# An antibody Fv against a Nocardia nuclear transport factor 2 family protein

The target is a nuclear transport factor 2 family protein from Nocardia, possibly a single domain of it.

Target sequence: MGAENYKQLMQTVFAELAQGRPARLFEIMADDCRWTVIGTTPWSGHHAGRQAIDDFVEMVDRRFTGRITSTADRFIAEGEYVVVQFHGHATTTEGRPYNNTYCWVCRLIDGKLRQITEYADTQLAMTTLFSS

Starting design: VH: EVQLQQSGPELVQPGASVKISCKTSGYSRYIYNMHWVKQSHGKSLEWIGGIKVDSGKASYKQSFKDKATLTVDKSSSTAYMELNSLTSEDSAVYYCATTSLVYWGQGTLVTVSA VL: DILLTQSPAILSVSPGERVSFSCRASQSVEQKLHWFQQRINGSPRLLIEYATLLLSGIPSRFSGSGSGTDFTLTINSVESEDIADYYCQQSYQLPLTFGSGTKLEIK

Predicted complex (target, then binder):
Amino acid sequence: MGAENYKQLMQTVFAELAQGRPARLFEIMADDCRWTVIGTTPWSGHHAGRQAIDDFVEMVDRRFTGRITSTADRFIAEGEYVVVQFHGHATTTEGRPYNNTYCWVCRLIDGKLRQITEYADTQLAMTTLFSS
Amino acid sequence: EVQLQQSGPELVQPGASVKISCKTSGYSRYIYNMHWVKQSHGKSLEWIGGIKVDSGKASYKQSFKDKATLTVDKSSSTAYMELNSLTSEDSAVYYCATTSLVYWGQGTLVTVSA
Amino acid sequence: DILLTQSPAILSVSPGERVSFSCRASQSVEQKLHWFQQRINGSPRLLIEYATLLLSGIPSRFSGSGSGTDFTLTINSVESEDIADYYCQQSYQLPLTFGSGTKLEIK
């Protein structure tokens, strides 16, 4: 299981995410996957297990209309880790653009995604998603 | 608008089974789980379990593992909960609710006759 | 399982008064604490998610605060339509759990 194989797996996931199709991402997630969002926003913290991740993704999706896309800018792989820098494109239900910049540190074990640590512009998140 | 429509009330005898349906309409792009919740008369809400809509994989509160069976029919956008071996303690209102518990069904009253 | 303790069991207030509902978790749930309203013969209605975020369509007189183990729902000026049971619920871990509820009565 080499880092190049994990890099290629994440490249297939982001090819679909660029088209707004998240199914491949969820297919490769382990049942005990942990998605950690950095910062102190209302959604920051650990979302552990597929049920919690699915709850989190639905809560996030309710804030947006139309297609949500994520376009990879760079993949870096070493050992069990693949780092993906990418930019997102989304529109809130109020019509505001939400085009954040992301870095995911992903850990893969036995061909399954076990961890995502999500870094992003938390100021943009607070001012666009959580301010009244 | 997302709406969850549950099947009607059930009056059943002890030892019987019942299957409650929950049909989603009004479209939700990201309903990934359907949850089921019990509310006995005059009491709080108790989570029974949840089922992933895409895979049919269910998880259960330990006390309901032998009582409830969750299924989903993706082609009809309908989730089901079957309760087996009913007793008077199973008399309650049962709700379905979406992944984040934002949208709820109207509830299905199950009455197990004495 | 995470136990959610709500107090008091019954709140009885006059219209226009400020009222607060307390929820305490047996362990930290971070901000994954949510508040529901249930009117008589009604389904639960989500008011506030993630401790502080008011859902669309919920009146601004409702607010939530807290993190970790101690949480508060506040109605800053109670109206007659607010007569209901109020529940907290955690989504930090499975099984999902609800508090025992607080009944709001209007004098």
């Amino acid at each position: 299981m080499g880092a190049e194989n994990y890099k290629q797996l994440m490249q297939t996931v982001f090819a679909e995410l660029a088209q707004g199709r998240p199914a491949r991402l969820f297919e490769i997630m382990a049942d005990d996957c942990r998605w950690t969002v950095i910062g102190t926003t209302p959604w920051s913290g650990h979302h552990a297990g597929r049920q919690a991740i699915d709850d989190f993704v639905e809560m996030v999706d309710r804030r947006f209309t139309g297609r949500i896309t994520s376009t990879a800018d760079r993949f870096i792989a070493e050992g069990e880790y693949v780092v993906v820098q990418f930019h997102g494109h989304a529109t809130t239900t109020e019509g505001r653009p939400y085009n954040n910049t992301y870095c995911w540190v992903c850990r893969l074990i036995d061909g399954k995604l076990r961890q995502i640590t999500e870094y992003a512009d938390t100021q943009l998140a607070m001012t666009t998603l959580f301010s009244s | 608008e997302v709406q969850l429509q549950q099947s009607g009330p059930e009056l059943v005898q002890p030892g019987a089974s019942v299957k409650i349906s929950c049909k989603t309409s009004g479209y939700s792009r990201y309903i990934y789980n359907m949850h089921w919740v019990k509310q006995s008369h005059g009491k709080s809400l108790e989570w029974i379990g949840g089922i992933k809509v895409d895979s049919g994989k269910a998880s259960y509160k330990q006390s309901f593992k032998d009582k409830a069976t969750l299924t989903v029919d993706k082609s009809s956008s309908t989730a089901y909960m079957e309760l087996n071996s009913l007793t008077s303690e199973d008399s309650a209102v049962y709700y379905c609710a979406t992944t984040s518990l934002v949208y709820w069904g109207q509830g299905t009253l199950v009455t197990v006759s004495a | 399982d995470i136990l959610l303790t709500q107090s008091p069991a019954i709140l009885s207030v006059s219209p226009g008064e400020r009222v607060s509902f307390s929820c305490r978790a047996s362990q930290s749930v971070e901000q994954k604490l949510h508040w529901f309203q249930q009117r008589i013969n009604g389904s639960p209605r989500l008011l506030i998610e993630y401790a502080t975020l008011l859902l669309s369509g919920i009146p601004s007189r409702f607010s939530g605060s807290g993190s970790g183990t101690d949480f508060t729902l506040t109605i800053n000026s109670v109206e007659s339509e607010d007569i209901a049971d109020y529940y907290c619920q955690q989504s930090y871990q499975l099984p999902l759990t609800f508090g025992s509820g607080t009944k709001l009565e209007i004098k």

The Fv sits across the target's helical stretch from R50 to R63 and the loop and strand before it. Heavy-chain loops gather around target D54 and E58, while the light chain reaches P42, H47, Q51, M59, R62 and F130. Residues are numbered sequentially along each chain, without an antibody numbering scheme. All structures and binding effects here are computed, and none is measured.

## Around target M59, D61 and R62

Light-chain Y50E replaces a CDR-L2 tyrosine that packs against target H47 and M59. The variant outperforms the starting design in silico and becomes the working design. Glutamate keeps only the M59 contact, and light-chain K32 moves its hydrogen bond from the target's H46 backbone to H47. That rearrangement may help, though contacts are also lost, including the hydrogen bond from heavy-chain S100 to target R62.

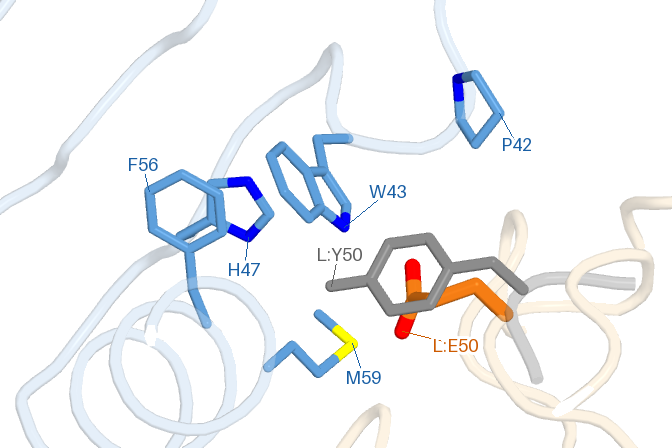
Light-chain Y50E near target H47 and M59, with the old side chain gray, the new one orange and target residues blue. Only one of the repeated predictions is pictured each time, with dashes for its possible hydrogen bonds; the discussion ignores those that don't recur across predictions.

Heavy-chain Y30F removes the hydroxyl from a CDR-H1 tyrosine resting on target D61. This variant ranks lower. Phenylalanine touches both P22 and D61, so lost packing is not the explanation; the hydroxyl may suit the polar surroundings of the aspartate.

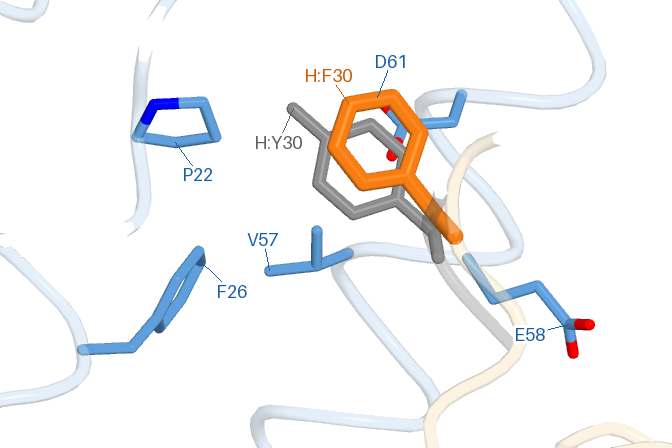
Heavy-chain Y30F with target P22, V57 and D61.

Light-chain E49Y changes a framework glutamate that lies against target M59 and forms a salt bridge with R62. The modelled interaction gets much weaker. No reliable pose emerges, but losing the charged partner for R62 is a plausible cause.

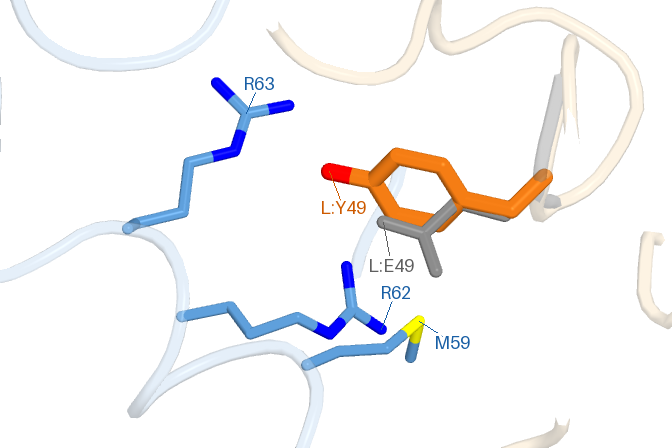
Light-chain E49Y, overlaid on the earlier pose, with target M59, R62 and R63.

## CDR-H1 at target Q51 and D54

Heavy-chain N33R lengthens a residue that hydrogen-bonds to target D54. The prediction is essentially unchanged, and asparagine stays. Arginine forms salt bridges with D54 and D55, packs on Q51 and D54, and bonds to the Q51 backbone. The cost of desolvating these charges and fixing a flexible side chain may cancel the gain.

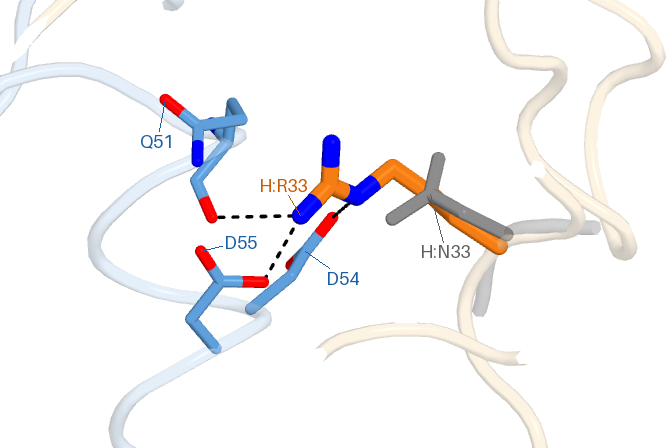
Heavy-chain N33R with target Q51, D54 and D55.

Heavy-chain N33W puts an indole in place of the same partner of target D54. It comes out ahead in the prediction and joins the working design. Tryptophan still hydrogen-bonds to D54 and adds packing on Q51 and D54, while light-chain E30 and K32 gain contacts with target H46 and H47. A broad, rigid ring with its own hydrogen-bond donor seems to suit this helix surface.

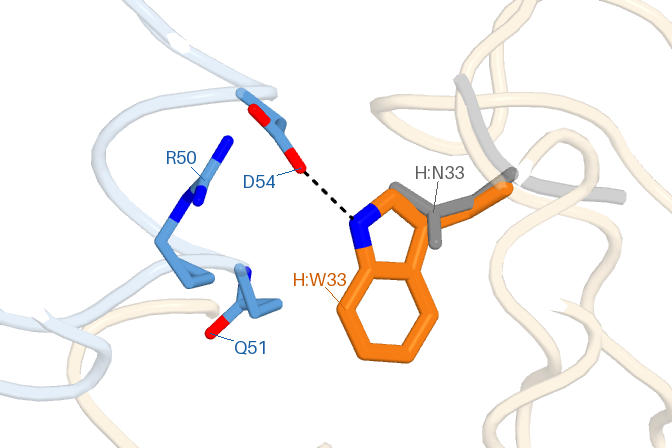
Heavy-chain N33W with target R50, Q51 and D54.

## The light-chain side of the interface

Light-chain L53F enlarges a CDR-L2 leucine packed against target P42 and F130. The variant underperforms by a wide margin in silico. Phenylalanine keeps F130 but trades P42 for R63, and heavy-chain S100 loses a hydrogen bond to the target's D55 backbone. The ring probably fits this hydrophobic patch less well than a compact branched side chain.

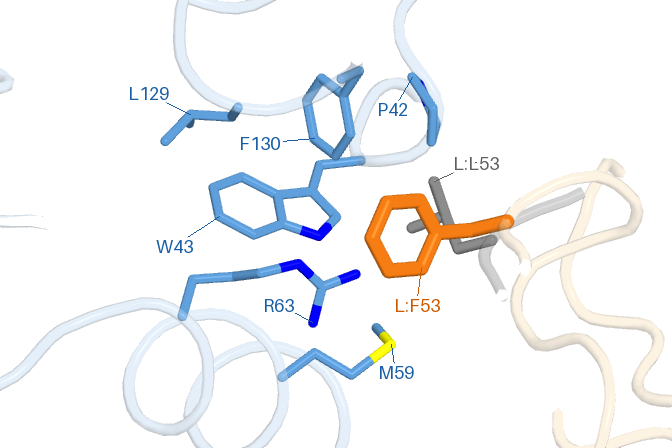
Light-chain L53F with target P42, R63 and F130.

Light-chain E30Q neutralizes a CDR-L1 glutamate that packs on target H46 and hydrogen-bonds to its side chain and backbone. The two rank about level, so glutamate remains. Glutamine retains only the backbone bond, suggesting that the charge and side-chain contacts add little.

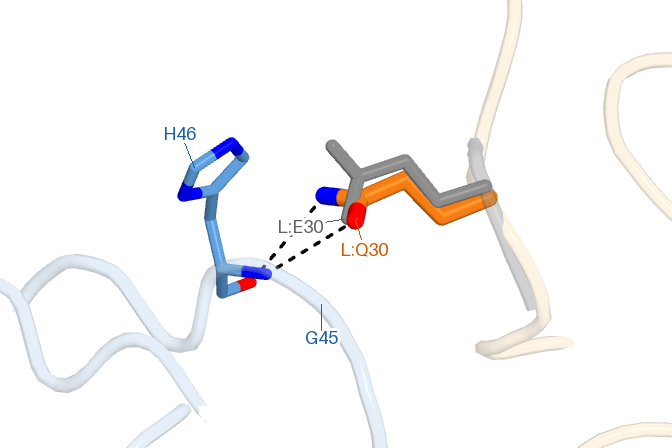
Light-chain E30Q with target G45 and H46.

Light-chain E49Y is tested again, now alongside heavy-chain W33, replacing the glutamate that contacts target M59 and R62. It ranks far lower. Tyrosine still touches M59, but the salt bridge is gone and the pose shifts, with heavy-chain Y32 leaving target V57 and E58 and heavy-chain W33 leaving Q51. The glutamate appears to help hold the whole Fv in position.

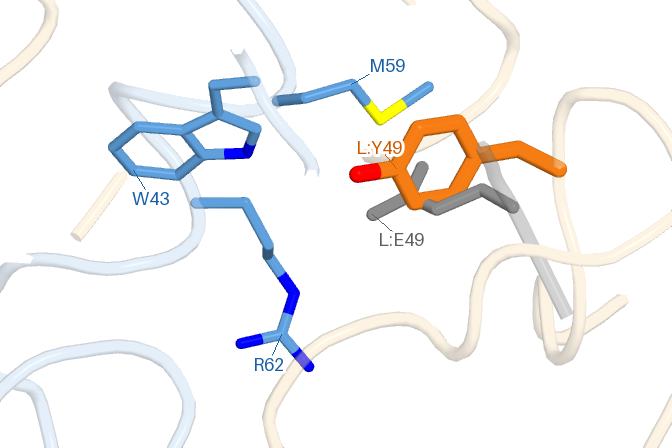
Light-chain E49Y with target W43, M59 and R62.

Light-chain Q31E adds a charge to a CDR-L1 residue that only grazes target T41, P42 and S44. The variant comes out behind in the prediction. Glutamate brushes S44 and G45, and such faint contacts explain little. A further acid near light-chain E30, with no positive partner, may be unfavorable.

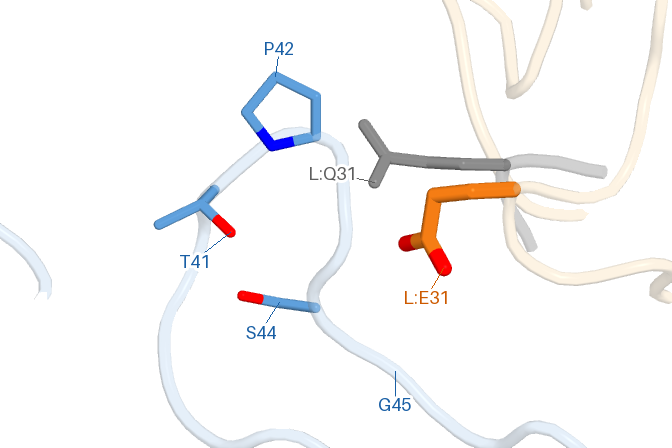
Light-chain Q31E beside the target loop from T41 to G45.

Light-chain E49W substitutes a large ring for the glutamate that touches target M59 and pairs with R62. The modelled interaction weakens sharply. Tryptophan packs on D55, F56 and M59, but the Fv shifts, and heavy-chain Y30 and Y32 lose contacts along the target helix. Extra packing apparently cannot replace the salt bridge.

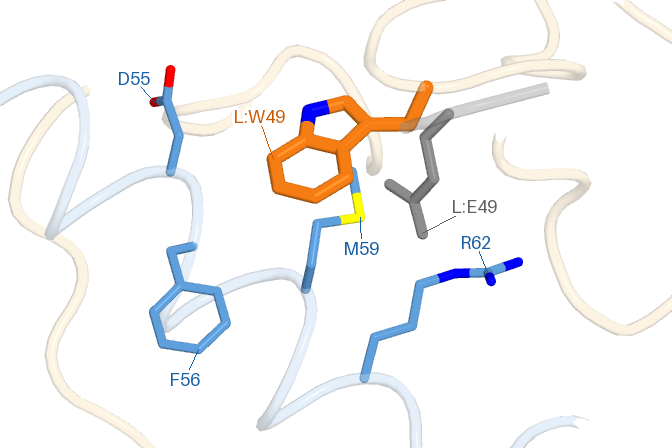
Light-chain E49W with target D55, F56, M59 and R62.

## Heavy-chain loops along the helix

Heavy-chain S100L replaces a CDR-H3 serine that hydrogen-bonds to target D55 and E58. The modelled interaction gets stronger, and the mutation is carried forward. Leucine keeps the bond from its own backbone to D55 and packs against D55 and M59, while heavy-chain W33 gains contact with target R50. Covering the nonpolar methionine probably repays the loss of serine's polar contacts.

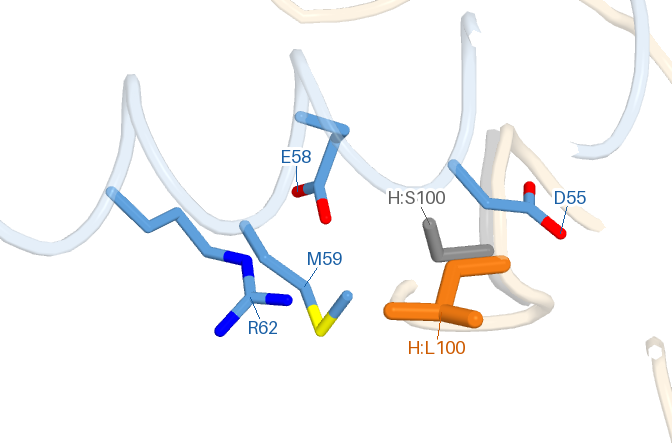
Heavy-chain S100L with target D55, E58 and M59.

Heavy-chain W33Y shrinks the ring that now covers target R50, Q51 and D54 and hydrogen-bonds to D54. This variant falls far behind in the prediction. Tyrosine keeps the Q51 and D54 contacts but misses R50, and heavy-chain T99 and L100 each lose a contact with the helix. The indole's size and shape seem to matter, perhaps also by helping to seat CDR-H3.

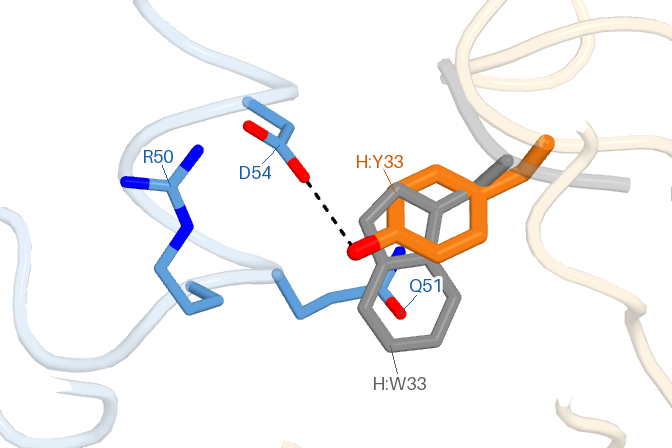
Heavy-chain W33Y with target R50, Q51 and D54.

Heavy-chain I31N makes a CDR-H1 position polar where isoleucine has no persistent target contact. The ranking holds steady, and isoleucine is retained. Asparagine makes no lasting contact either, which probably explains the tolerance.

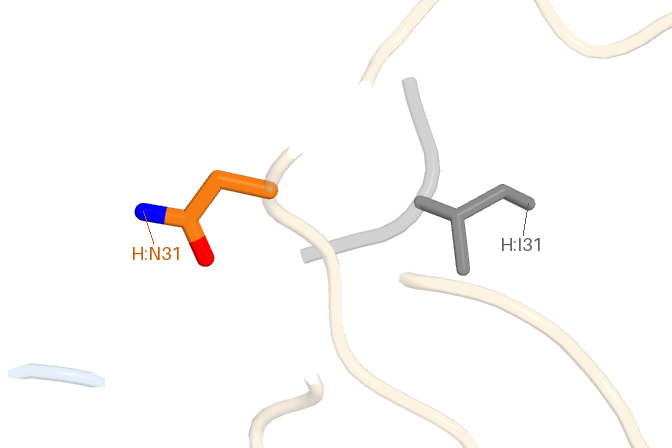
Heavy-chain I31N, with the old binder overlaid on the new pose and no target residue close enough to draw.

Heavy-chain W33N restores the starting residue in place of the tryptophan lying on target R50, Q51 and D54. It greatly underperforms the working design in silico. Only the D54 hydrogen bond survives at this position, supporting the inference that tryptophan's advantage comes from packing.

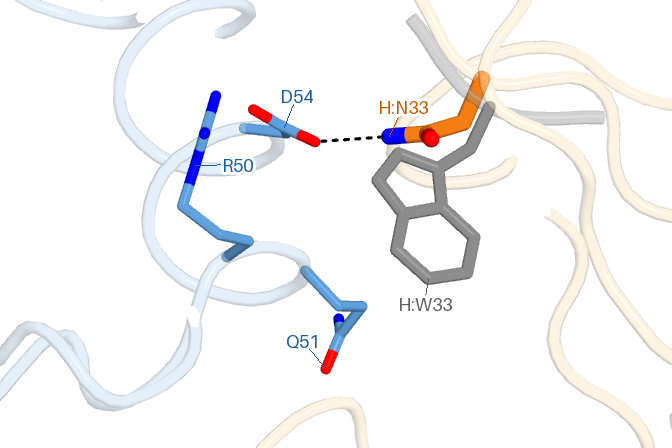
Heavy-chain W33N with target R50, Q51 and D54.

## Light-chain positions facing target M59

Light-chain E49D keeps the charge but shortens the side chain that meets target M59 and R62. The variant ranks much lower. The prediction settles on no dependable pose, so new contacts cannot be assigned. Together with the aromatic variants, this suggests that the position needs both a negative charge and glutamate's reach.

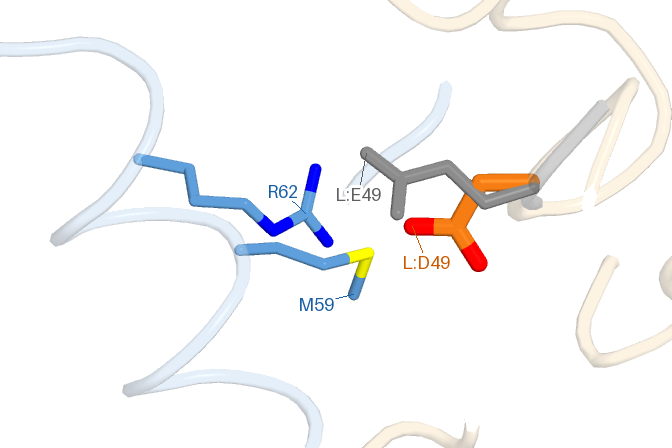
Light-chain E49D, overlaid on the earlier pose, with target M59 and R62.

Light-chain E50Y returns tyrosine to the position where glutamate packs on target M59. The modelled interaction stays about the same, and glutamate is kept. Tyrosine touches M59 and hydrogen-bonds to the F56 backbone, while light-chain K32 switches back from target H47 to the H46 backbone. Glutamate's earlier advantage therefore seems to depend on the rest of the design.

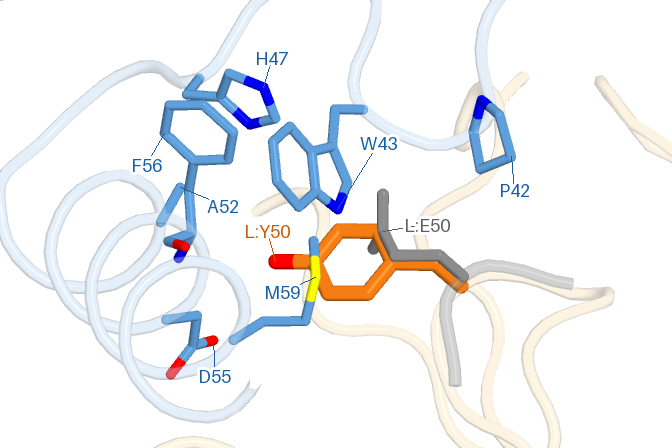
Light-chain E50Y with target H47, F56 and M59.

## The resulting interface

The best design combines light-chain Y50E + heavy-chain N33W + heavy-chain S100L. It far outperforms the starting design in silico, and its interface is predicted with confidence.

Final design: VH: EVQLQQSGPELVQPGASVKISCKTSGYSRYIYWMHWVKQSHGKSLEWIGGIKVDSGKASYKQSFKDKATLTVDKSSSTAYMELNSLTSEDSAVYYCATTLLVYWGQGTLVTVSA VL: DILLTQSPAILSVSPGERVSFSCRASQSVEQKLHWFQQRINGSPRLLIEEATLLLSGIPSRFSGSGSGTDFTLTINSVESEDIADYYCQQSYQLPLTFGSGTKLEIK

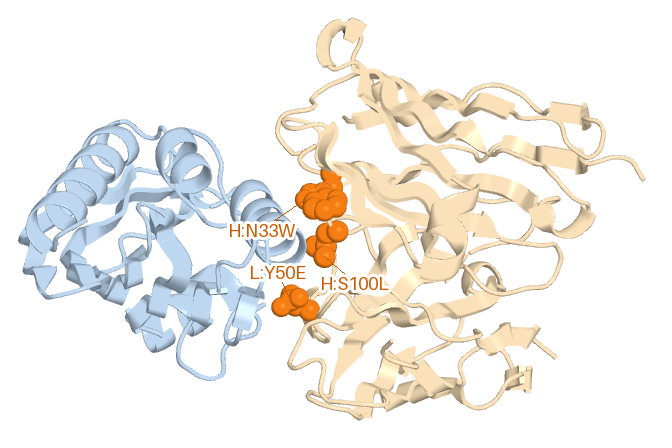
The final complex, with the target pale blue, the binder pale orange and the mutated side chains as orange spheres.

The predictions favor close packing along the target helix, held by a well-placed salt bridge. Heavy-chain position 33 does best with tryptophan, which covers target R50, Q51 and D54 while keeping a hydrogen bond. Heavy-chain position 100 prefers leucine to serine against target D55 and M59. Light-chain position 49 calls for glutamate opposite target R62, and light-chain position 53 for leucine against P42 and F130. Heavy-chain K52 and K57 also form salt bridges with target D54 and D31, but their contribution is untested.

Light-chain positions 30 and 50 and heavy-chain position 31 allow some latitude. The predictions argue against aromatics or a shorter acid at light-chain 49, phenylalanine at light-chain 53 or heavy-chain 30, glutamate at light-chain 31, and smaller substitutes for heavy-chain W33. Added contacts alone, even salt bridges, do not reliably strengthen the modelled interaction.